# Mutations in a minibinder designed against cyanobacterial adenylate kinase

## The starting design and its interface

The starting design was an 87-residue helical minibinder modelled against adenylate kinase from Cyanophyceae, an enzyme that interconverts adenine nucleotides. All structures here were computed, and every statement about binding comes from a prediction for the interface, with nothing measured.

Target sequence: MRLIILGPPGSGKGTQAEKLASQANIPHISTGELLRIAISQGTSLGKQARTFVESGDLVPDSLVIALMRERLGQQDAQQGWILDGFPCNLTQAHALDSLLQIMGQPYGTVIHLDVEADKLTQRMLQRGRQDDQANIIQQRLAVYQQQTAPLIDFYQRRRCLTHIDGSPTAEIVNSAIQKALKVPVAA

Starting binder sequence: SLSDEEYERLFFGTADFVIENEIILDRAREYGLKDIAKKKLRIIIKGYKKLERLLKEGPSLRRRPMYKEILEFIREKIREYEELLNQ

The predicted pose of the binder on its target:
């Protein structure tokens, strides 16, 4: 299983990615985890990433892709993986697609967790972000949807995007994702 | 002759280089920088042709799962970029 999970902040995508990865005994790969591991291991690419992080600079997409290649080449990733938090835009999606095709590891499904903005706002206020206001959260969610629309279109045109209602409990959402993943993936 | 390890290192090193230039190409096209885009297209096409050559020459690369699909992807990218370059 090679899966990309998309969703706004508060959608539960990280929770679902971790549950699915544990259930399938495959790695859950997030961009933050990728960077942290590479930096701590002191690899050549990890040392480059440390430089950007320590200076407060954004890590270039080409460096993230190279780190991704190293991670996906590891033995624990050969039976599959779940990618969370990347890609976030079309340029990253195009770069990731080139990488995965060259590695012979094409993703089978892209899951987008859909949650209504009001419910996301309620979840984010409840999680103790004490300085967050409902209008600021809703503005952030509107920006997310505007930035994500081209990404969703990209995966929809590739016939690999599945929308899942992320509003129910984590158990119900997990069951819905697993049901969607039992559909055979074309080679 | 090169070892299997050397072929794989060259192949994935070339892949990293090609992808870096694809990222720059996307940005150059977004900003309407036609001269930069044209220069990057030539570099990318040459890079994909190198990937095709390495994939066919390296014994371990020929035995990779999905070898045929990887090869077809590379060939399609060459066709797509050559078409784009001629616009």
């Amino acid at each position: 299983m090679r899966l990309i999970i998309l969703g706004p902040p508060g959608s539960g995508k990280g929770t679902q990615a971790e549950k699915l990865a544990s259930q399938a005994n495959i790695p859950h790969i997030s961009t933050g985890e990728l960077l942290r591991i590479a930096i701590s291991q002191g690899t050549s690419l990890g040392k480059q990433a440390r430089t950007f992080v320590e200076s407060g600079d954004l890590v270039p997409d080409s460096l993230v892709i190279a780190l991704m290649r190293e991670r996906l080449g590891q033995q624990d990733a050969q039976q599959g993986w779940i990618l969370d938090g990347f890609p976030c835009n079309l340029t990253q999606a195009h770069a990731l697609d080139s990488l995965l095709q060259i590695m012979g590891q094409p993703y089978g499904t892209v899951i987008h967790l859909d949650v209504e903005a009001d419910k996301l706002t309620q979840r984010m206020l409840q999680r103790g972000r004490q300085d967050d206001q409902a209008n600021i959260i809703q503005q952030r969610l509107a920006v997310y949807q505007q930035q994500t629309a081209p990404l969703i279109d990209f995966y929809q045109r590739r016939r690999c995007l599945t929308h899942i209602d992320g509003s129910p409990t984590a158990e119900i959402v997990n069951s819905a994702i697993q049901k969607a993943l039992k559909v055979p993936v074309a080679a | 002759s090169l070892s299997d390890e050397e072929y794989e290192r060259l192949f994935f090193g070339t892949a990293d280089f090609v992808i870096e230039n694809e990222i720059i190409l996307d940005r150059a096209r977004e900003y309407g920088l036609k001269d930069i885009a044209k220069k990057k297209l030539r570099i990318i096409i040459k890079g994909y042709k190198k990937l095709e050559r390495l994939l066919k020459e390296g014994p371990s690369l020929r035995r990779r799962p999905m070898y045929k699909e990887i090869l077809e992807f590379i060939r399609e990218k060459i066709r797509e970029y050559e078409e784009l370059l001629n616009q």

The binder laid helix 1 across two target helices. Its I19 packed against target I65, A95, S98 and L99, and its I23 against target D61, S62, T91 and A95. Binder F11, A15, I70 and F73 gathered around target I102, while binder M66 lay on the target loop at G104 and P106. Salt bridges joined binder D16 to target R69 and binder R27 to target D61.

Each mutant was made from the running best, initially the starting design, and compared with it. All mutations were in the binder.

## Contacts around target S98

The F73->Y mutant showed unchanged predicted binding to the target. In helix 4, the phenylalanine had packed against target S98, Q101 and I102. Tyrosine kept the packing on Q101 and I102 and hydrogen-bonded to S98. A hydroxyl must give up water to form such a bond, which may explain the even trade. F73 was retained.

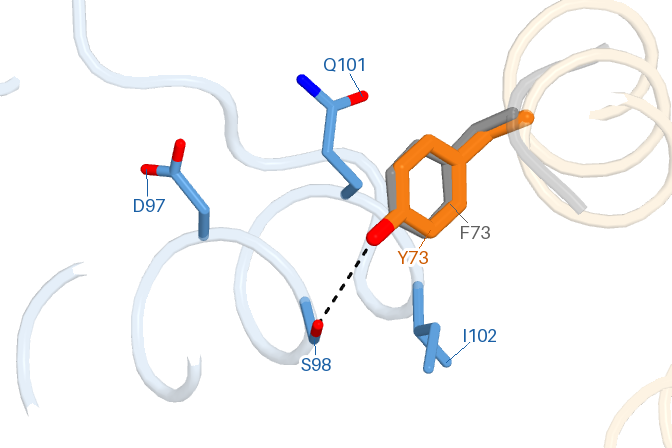
F73->Y near target D97, S98, Q101 and I102, with the old side chain in gray, the new one in orange and target residues in blue. Throughout, dashed lines are the polar contacts of just the one model drawn; the description keeps to bonds found in a majority of the models.

With E22->W/Y48->L, the binder was predicted to hold the target more loosely. E22 in helix 1 had hydrogen-bonded to target S98, whereas tryptophan lay against target H94 and A95. In helix 2, Y48 had grazed target S98 and I102, and leucine made no consistent contact. Binder I19 also lost its packing on A95 and S98, and binder D26 switched its hydrogen bond from target H94 to T91. The bulky indole may have displaced helix 1, but the two mutations were not tested separately. Neither was kept.

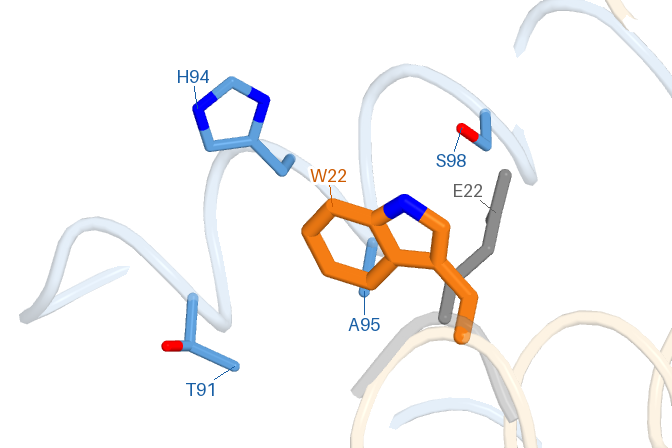
E22->W beside target T91, H94, A95 and S98.

The I19->Y mutant suffered a large loss in predicted affinity. Isoleucine had sat in the middle of the interface, among target I65, A95, S98 and L99. With tyrosine there, the binder could not be placed reliably on the target, so its contacts were unknown. A long ring with a polar tip was probably a poor fit for this compact, mostly nonpolar site. I19 stayed.

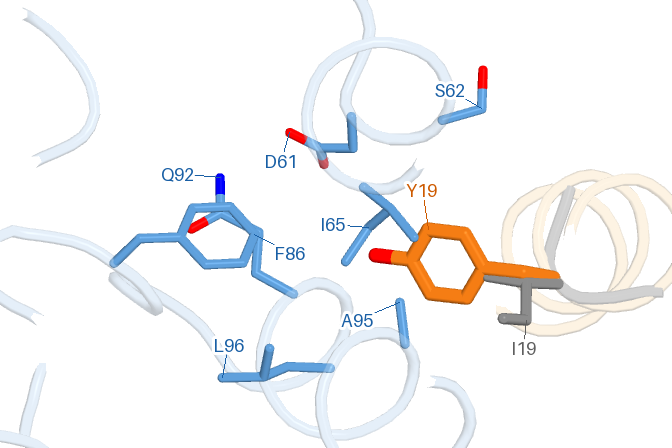
I19->Y laid onto the earlier design's pose, among target D61, S62, I65, F86, Q92, A95 and L96.

## The helix 1 rim and the I102 patch

Binding was next evaluated for D26->M/R27->Y, which helped it in the prediction. Late in helix 1, D26 had hydrogen-bonded to target H94 and R27 had paired with target D61. Methionine instead packed on target T91 and H94, and tyrosine on T91. Exposed polar pairs compete with water and can contribute little, so covering this surface with uncharged side chains may have been worth more. The gain could not be assigned to either mutation alone. This mutant became the running best.

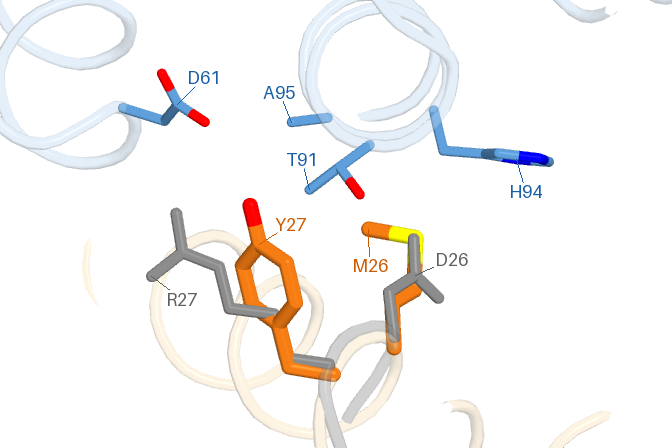
D26->M/R27->Y near target D61, T91, H94 and A95.

The L51->Y mutant showed sharply reduced predicted binding. The helix 2 leucine had only brushed target I102. Tyrosine packed against it, as did binder I74, but binder A15 lost its contact with I102 and binder M66 its contact with target G104. The larger ring seemed to rearrange a patch that was already well filled, so new contacts came at the expense of established ones. L51 was retained.

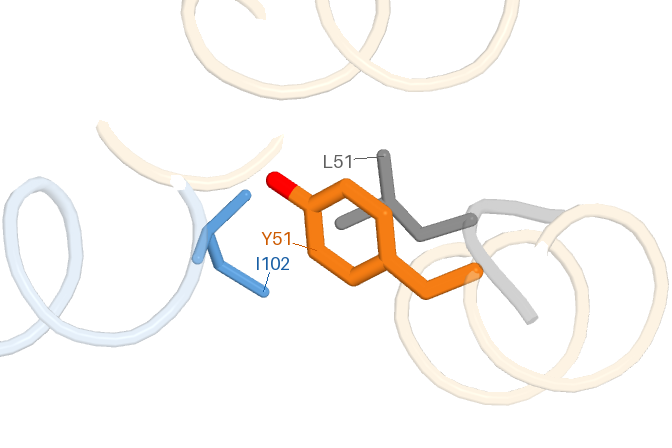
L51->Y next to target I102.

With E20->A, the binder was predicted to grip the target more tightly. The helix 1 glutamate had rested on target S62, which alanine scarcely reached. No new contact accounted for the gain. Removing a negative charge near target D61 could have helped, as could alanine's preference for helices. A20 joined M26 and Y27 in the running best.

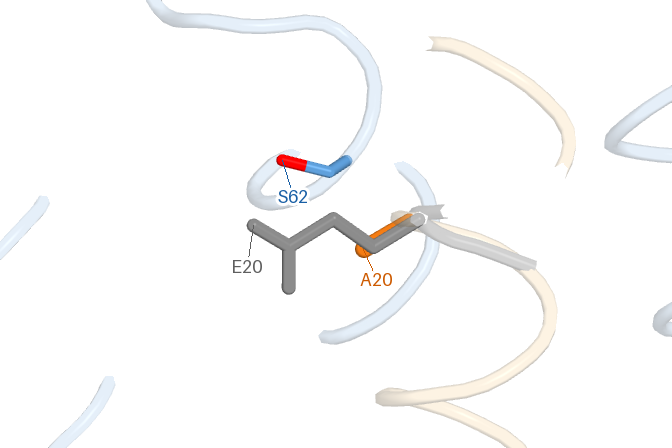
E20->A beside target S62.

F73->Y, repeated on this updated binder, gave no appreciable change in computed affinity. Tyrosine again exchanged packing on target S98 for a hydrogen bond and stayed against Q101 and I102. The mutations in helix 1 had apparently not altered what this site accepted, and F73 remained.

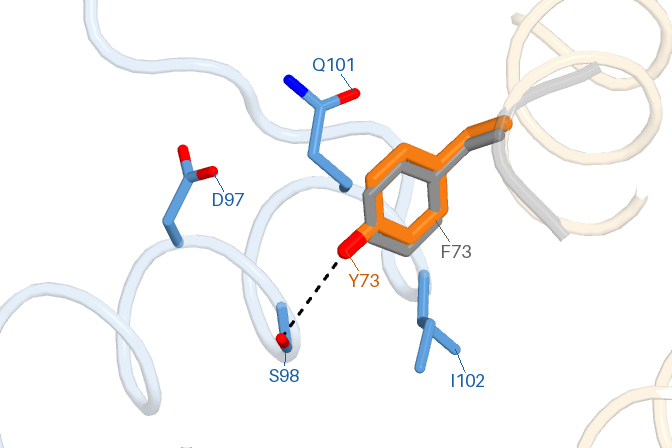
F73->Y with target D97, S98, Q101 and I102.

## The binder loop and position 26

The R64->K mutation neither helped nor hurt predicted binding. The loop arginine had hydrogen-bonded to the backbone of target M103. Lysine kept the charge but found no stable partner, while binder F12 gained packing on M103. Either the hydrogen bond was worth little or the packing made up for it. The running best kept R64.

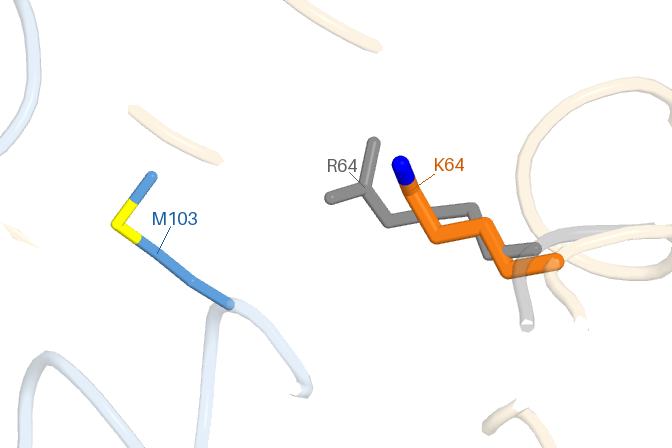
R64->K near target M103.

The M26->S mutant showed essentially unchanged binding in the model. Methionine's packing on target T91 and H94 gave way to a hydrogen bond from serine to T91. That a small polar residue served as well suggested that nonpolar bulk was not required here, and cautioned against crediting methionine's packing for the earlier gain. Serine was not adopted.

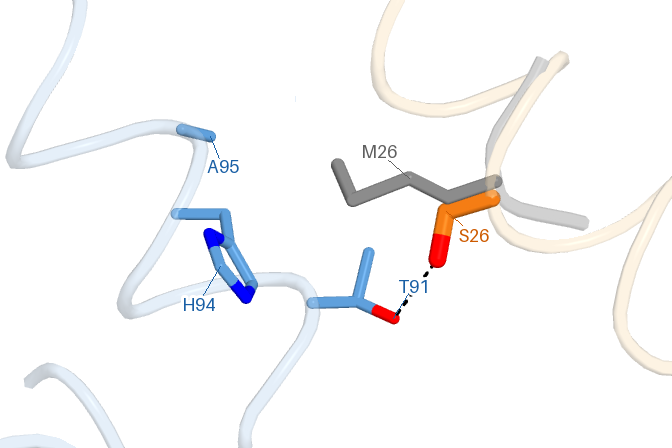
M26->S beside target T91, H94 and A95.

With M26->L, the binder was expected to hold the target about as well as the running best. Leucine packed on target T91 and H94, just as methionine had. Position 26 thus accepted flexible, branched and small polar side chains, all of them uncharged. M26 was carried on.

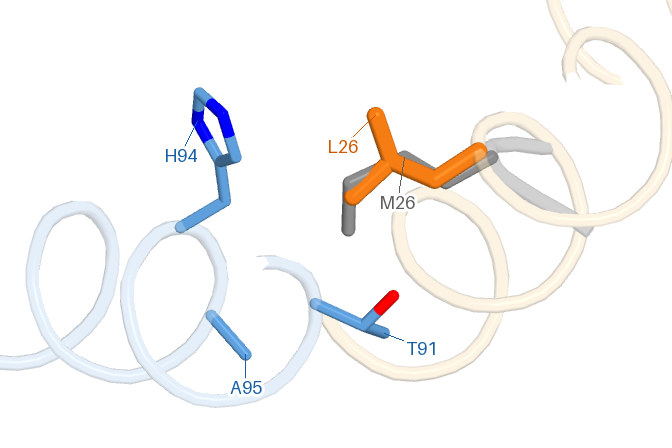
M26->L beside target T91, H94 and A95.

The F11->W/M66->F mutant incurred a loss in predicted affinity. Tryptophan in helix 1 still packed on target I102. In the loop, phenylalanine kept methionine's contact with target G104 but not with P106, and binder I70 came away from I102. Larger rings may have crowded this patch, although the responsibility of each was unresolved. Both mutations were dropped.

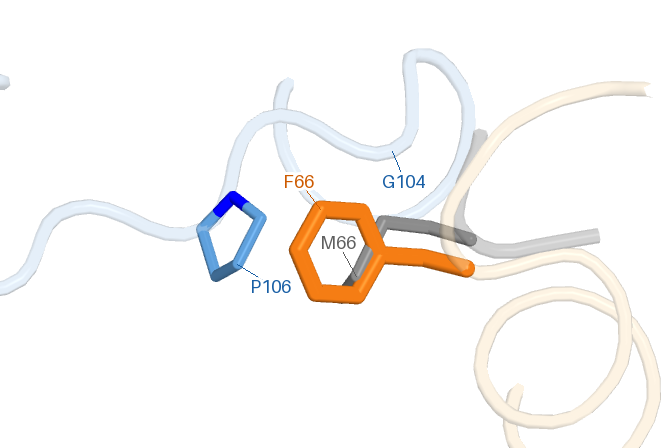
M66->F near target G104 and P106.

## Positions beside the interface and along its edges

Binding was evaluated for Y31->K, which improved it according to the model. Neither tyrosine nor lysine at this helix 1 position made lasting contact with the target, so the contacts did not explain the result. An effect on the binder's own helix or overall charge was possible. K31 entered the running best.

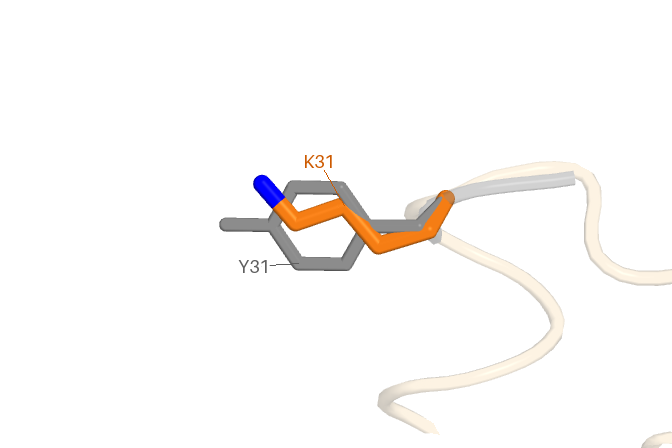
Y31->K, with no target residue close enough to be drawn.

The A20->R/L51->K mutant showed greatly reduced predicted binding. A20 had lightly touched target S62, and L51 target I102. No dependable pose emerged for the mutant. Lysine may have put a charge into nonpolar packing near I102, and arginine restored a long, charged side chain where alanine had outperformed glutamate. Either could have been responsible, and neither was kept.

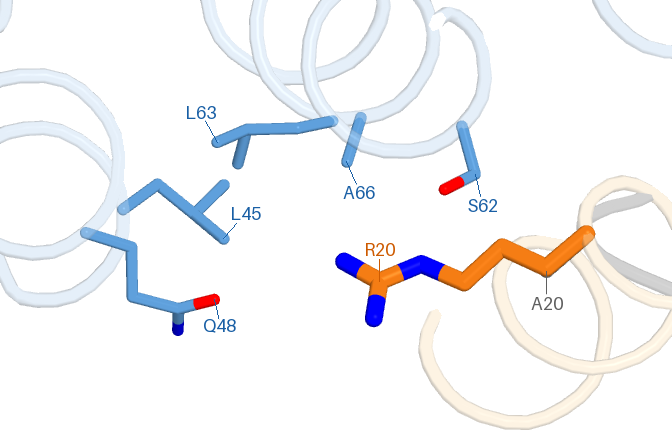
A20->R laid onto the earlier design's pose, near target L45, Q48, S62, L63 and A66.

With M66->E, the binder was predicted to bind much like the running best. Glutamate stayed against target G104 but lost P106, and binder R64 lost its hydrogen bond to the target M103 backbone. These loop contacts therefore appeared dispensable. The result also suggested that losing P106 did not by itself explain the decline with F11->W/M66->F. M66 stayed.

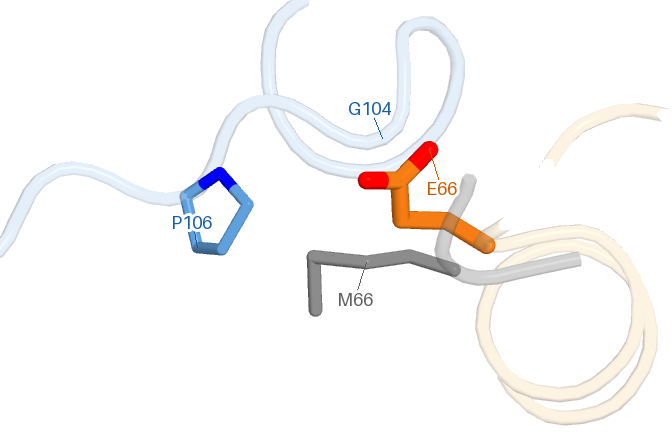
M66->E near target G104 and P106.

F73->Y, tested with K31 now present, again produced no real change in predicted affinity. The hydroxyl bonded to target S98 while the ring packed on Q101 and I102. The packing shared by both aromatic residues seemed to matter more than the hydroxyl, and F73 was retained.

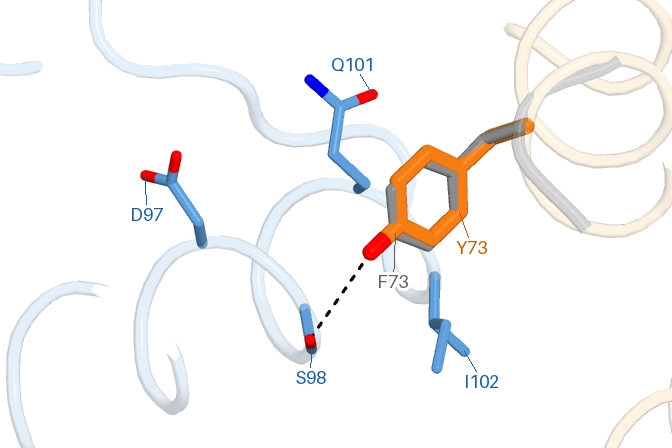
F73->Y alongside target D97, S98, Q101 and I102.

## The resulting design and the target's preferences

The best design overall carried E20->A/D26->M/R27->Y/Y31->K. It was predicted to bind far better than the starting design, with a confidently modelled interface. Y27 no longer showed a steady contact with target T91, leaving its contribution uncertain.

Final binder sequence: SLSDEEYERLFFGTADFVIANEIILMYAREKGLKDIAKKKLRIIIKGYKKLERLLKEGPSLRRRPMYKEILEFIREKIREYEELLNQ

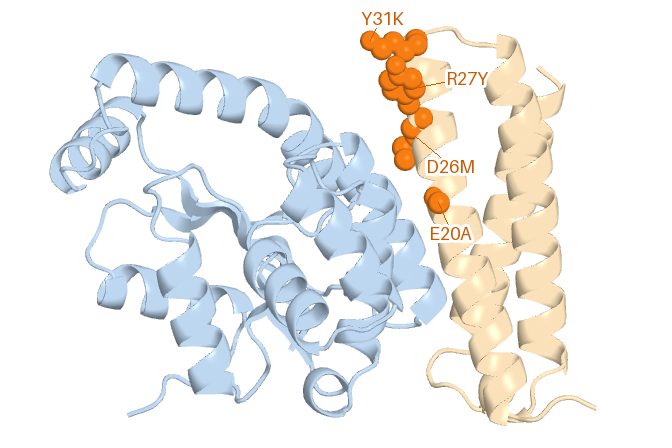
The final complex, with the target in pale blue, the binder in pale orange and side chains that differ from the start as orange spheres.

The predictions favored a closely fitted nonpolar center. Binder I19 and I23 covered the target surface around I65, A95 and L99, while binder F11, A15, I70 and F73 surrounded target I102. Position 19 preferred isoleucine to tyrosine, position 51 preferred leucine to tyrosine, and position 73 accepted phenylalanine or tyrosine. The salt bridge from binder D16 to target R69 and the hydrogen bond from binder E22 to target S98 persisted, though neither was tested alone.

At the rim, the models favored alanine at binder position 20, an uncharged residue at 26 together with tyrosine at 27, and lysine at 31. Loop positions 64 and 66 tolerated substitution. The predictions argued chiefly against added bulk at position 19 or around target I102 and, less certainly, against long, charged side chains at positions 20 and 51.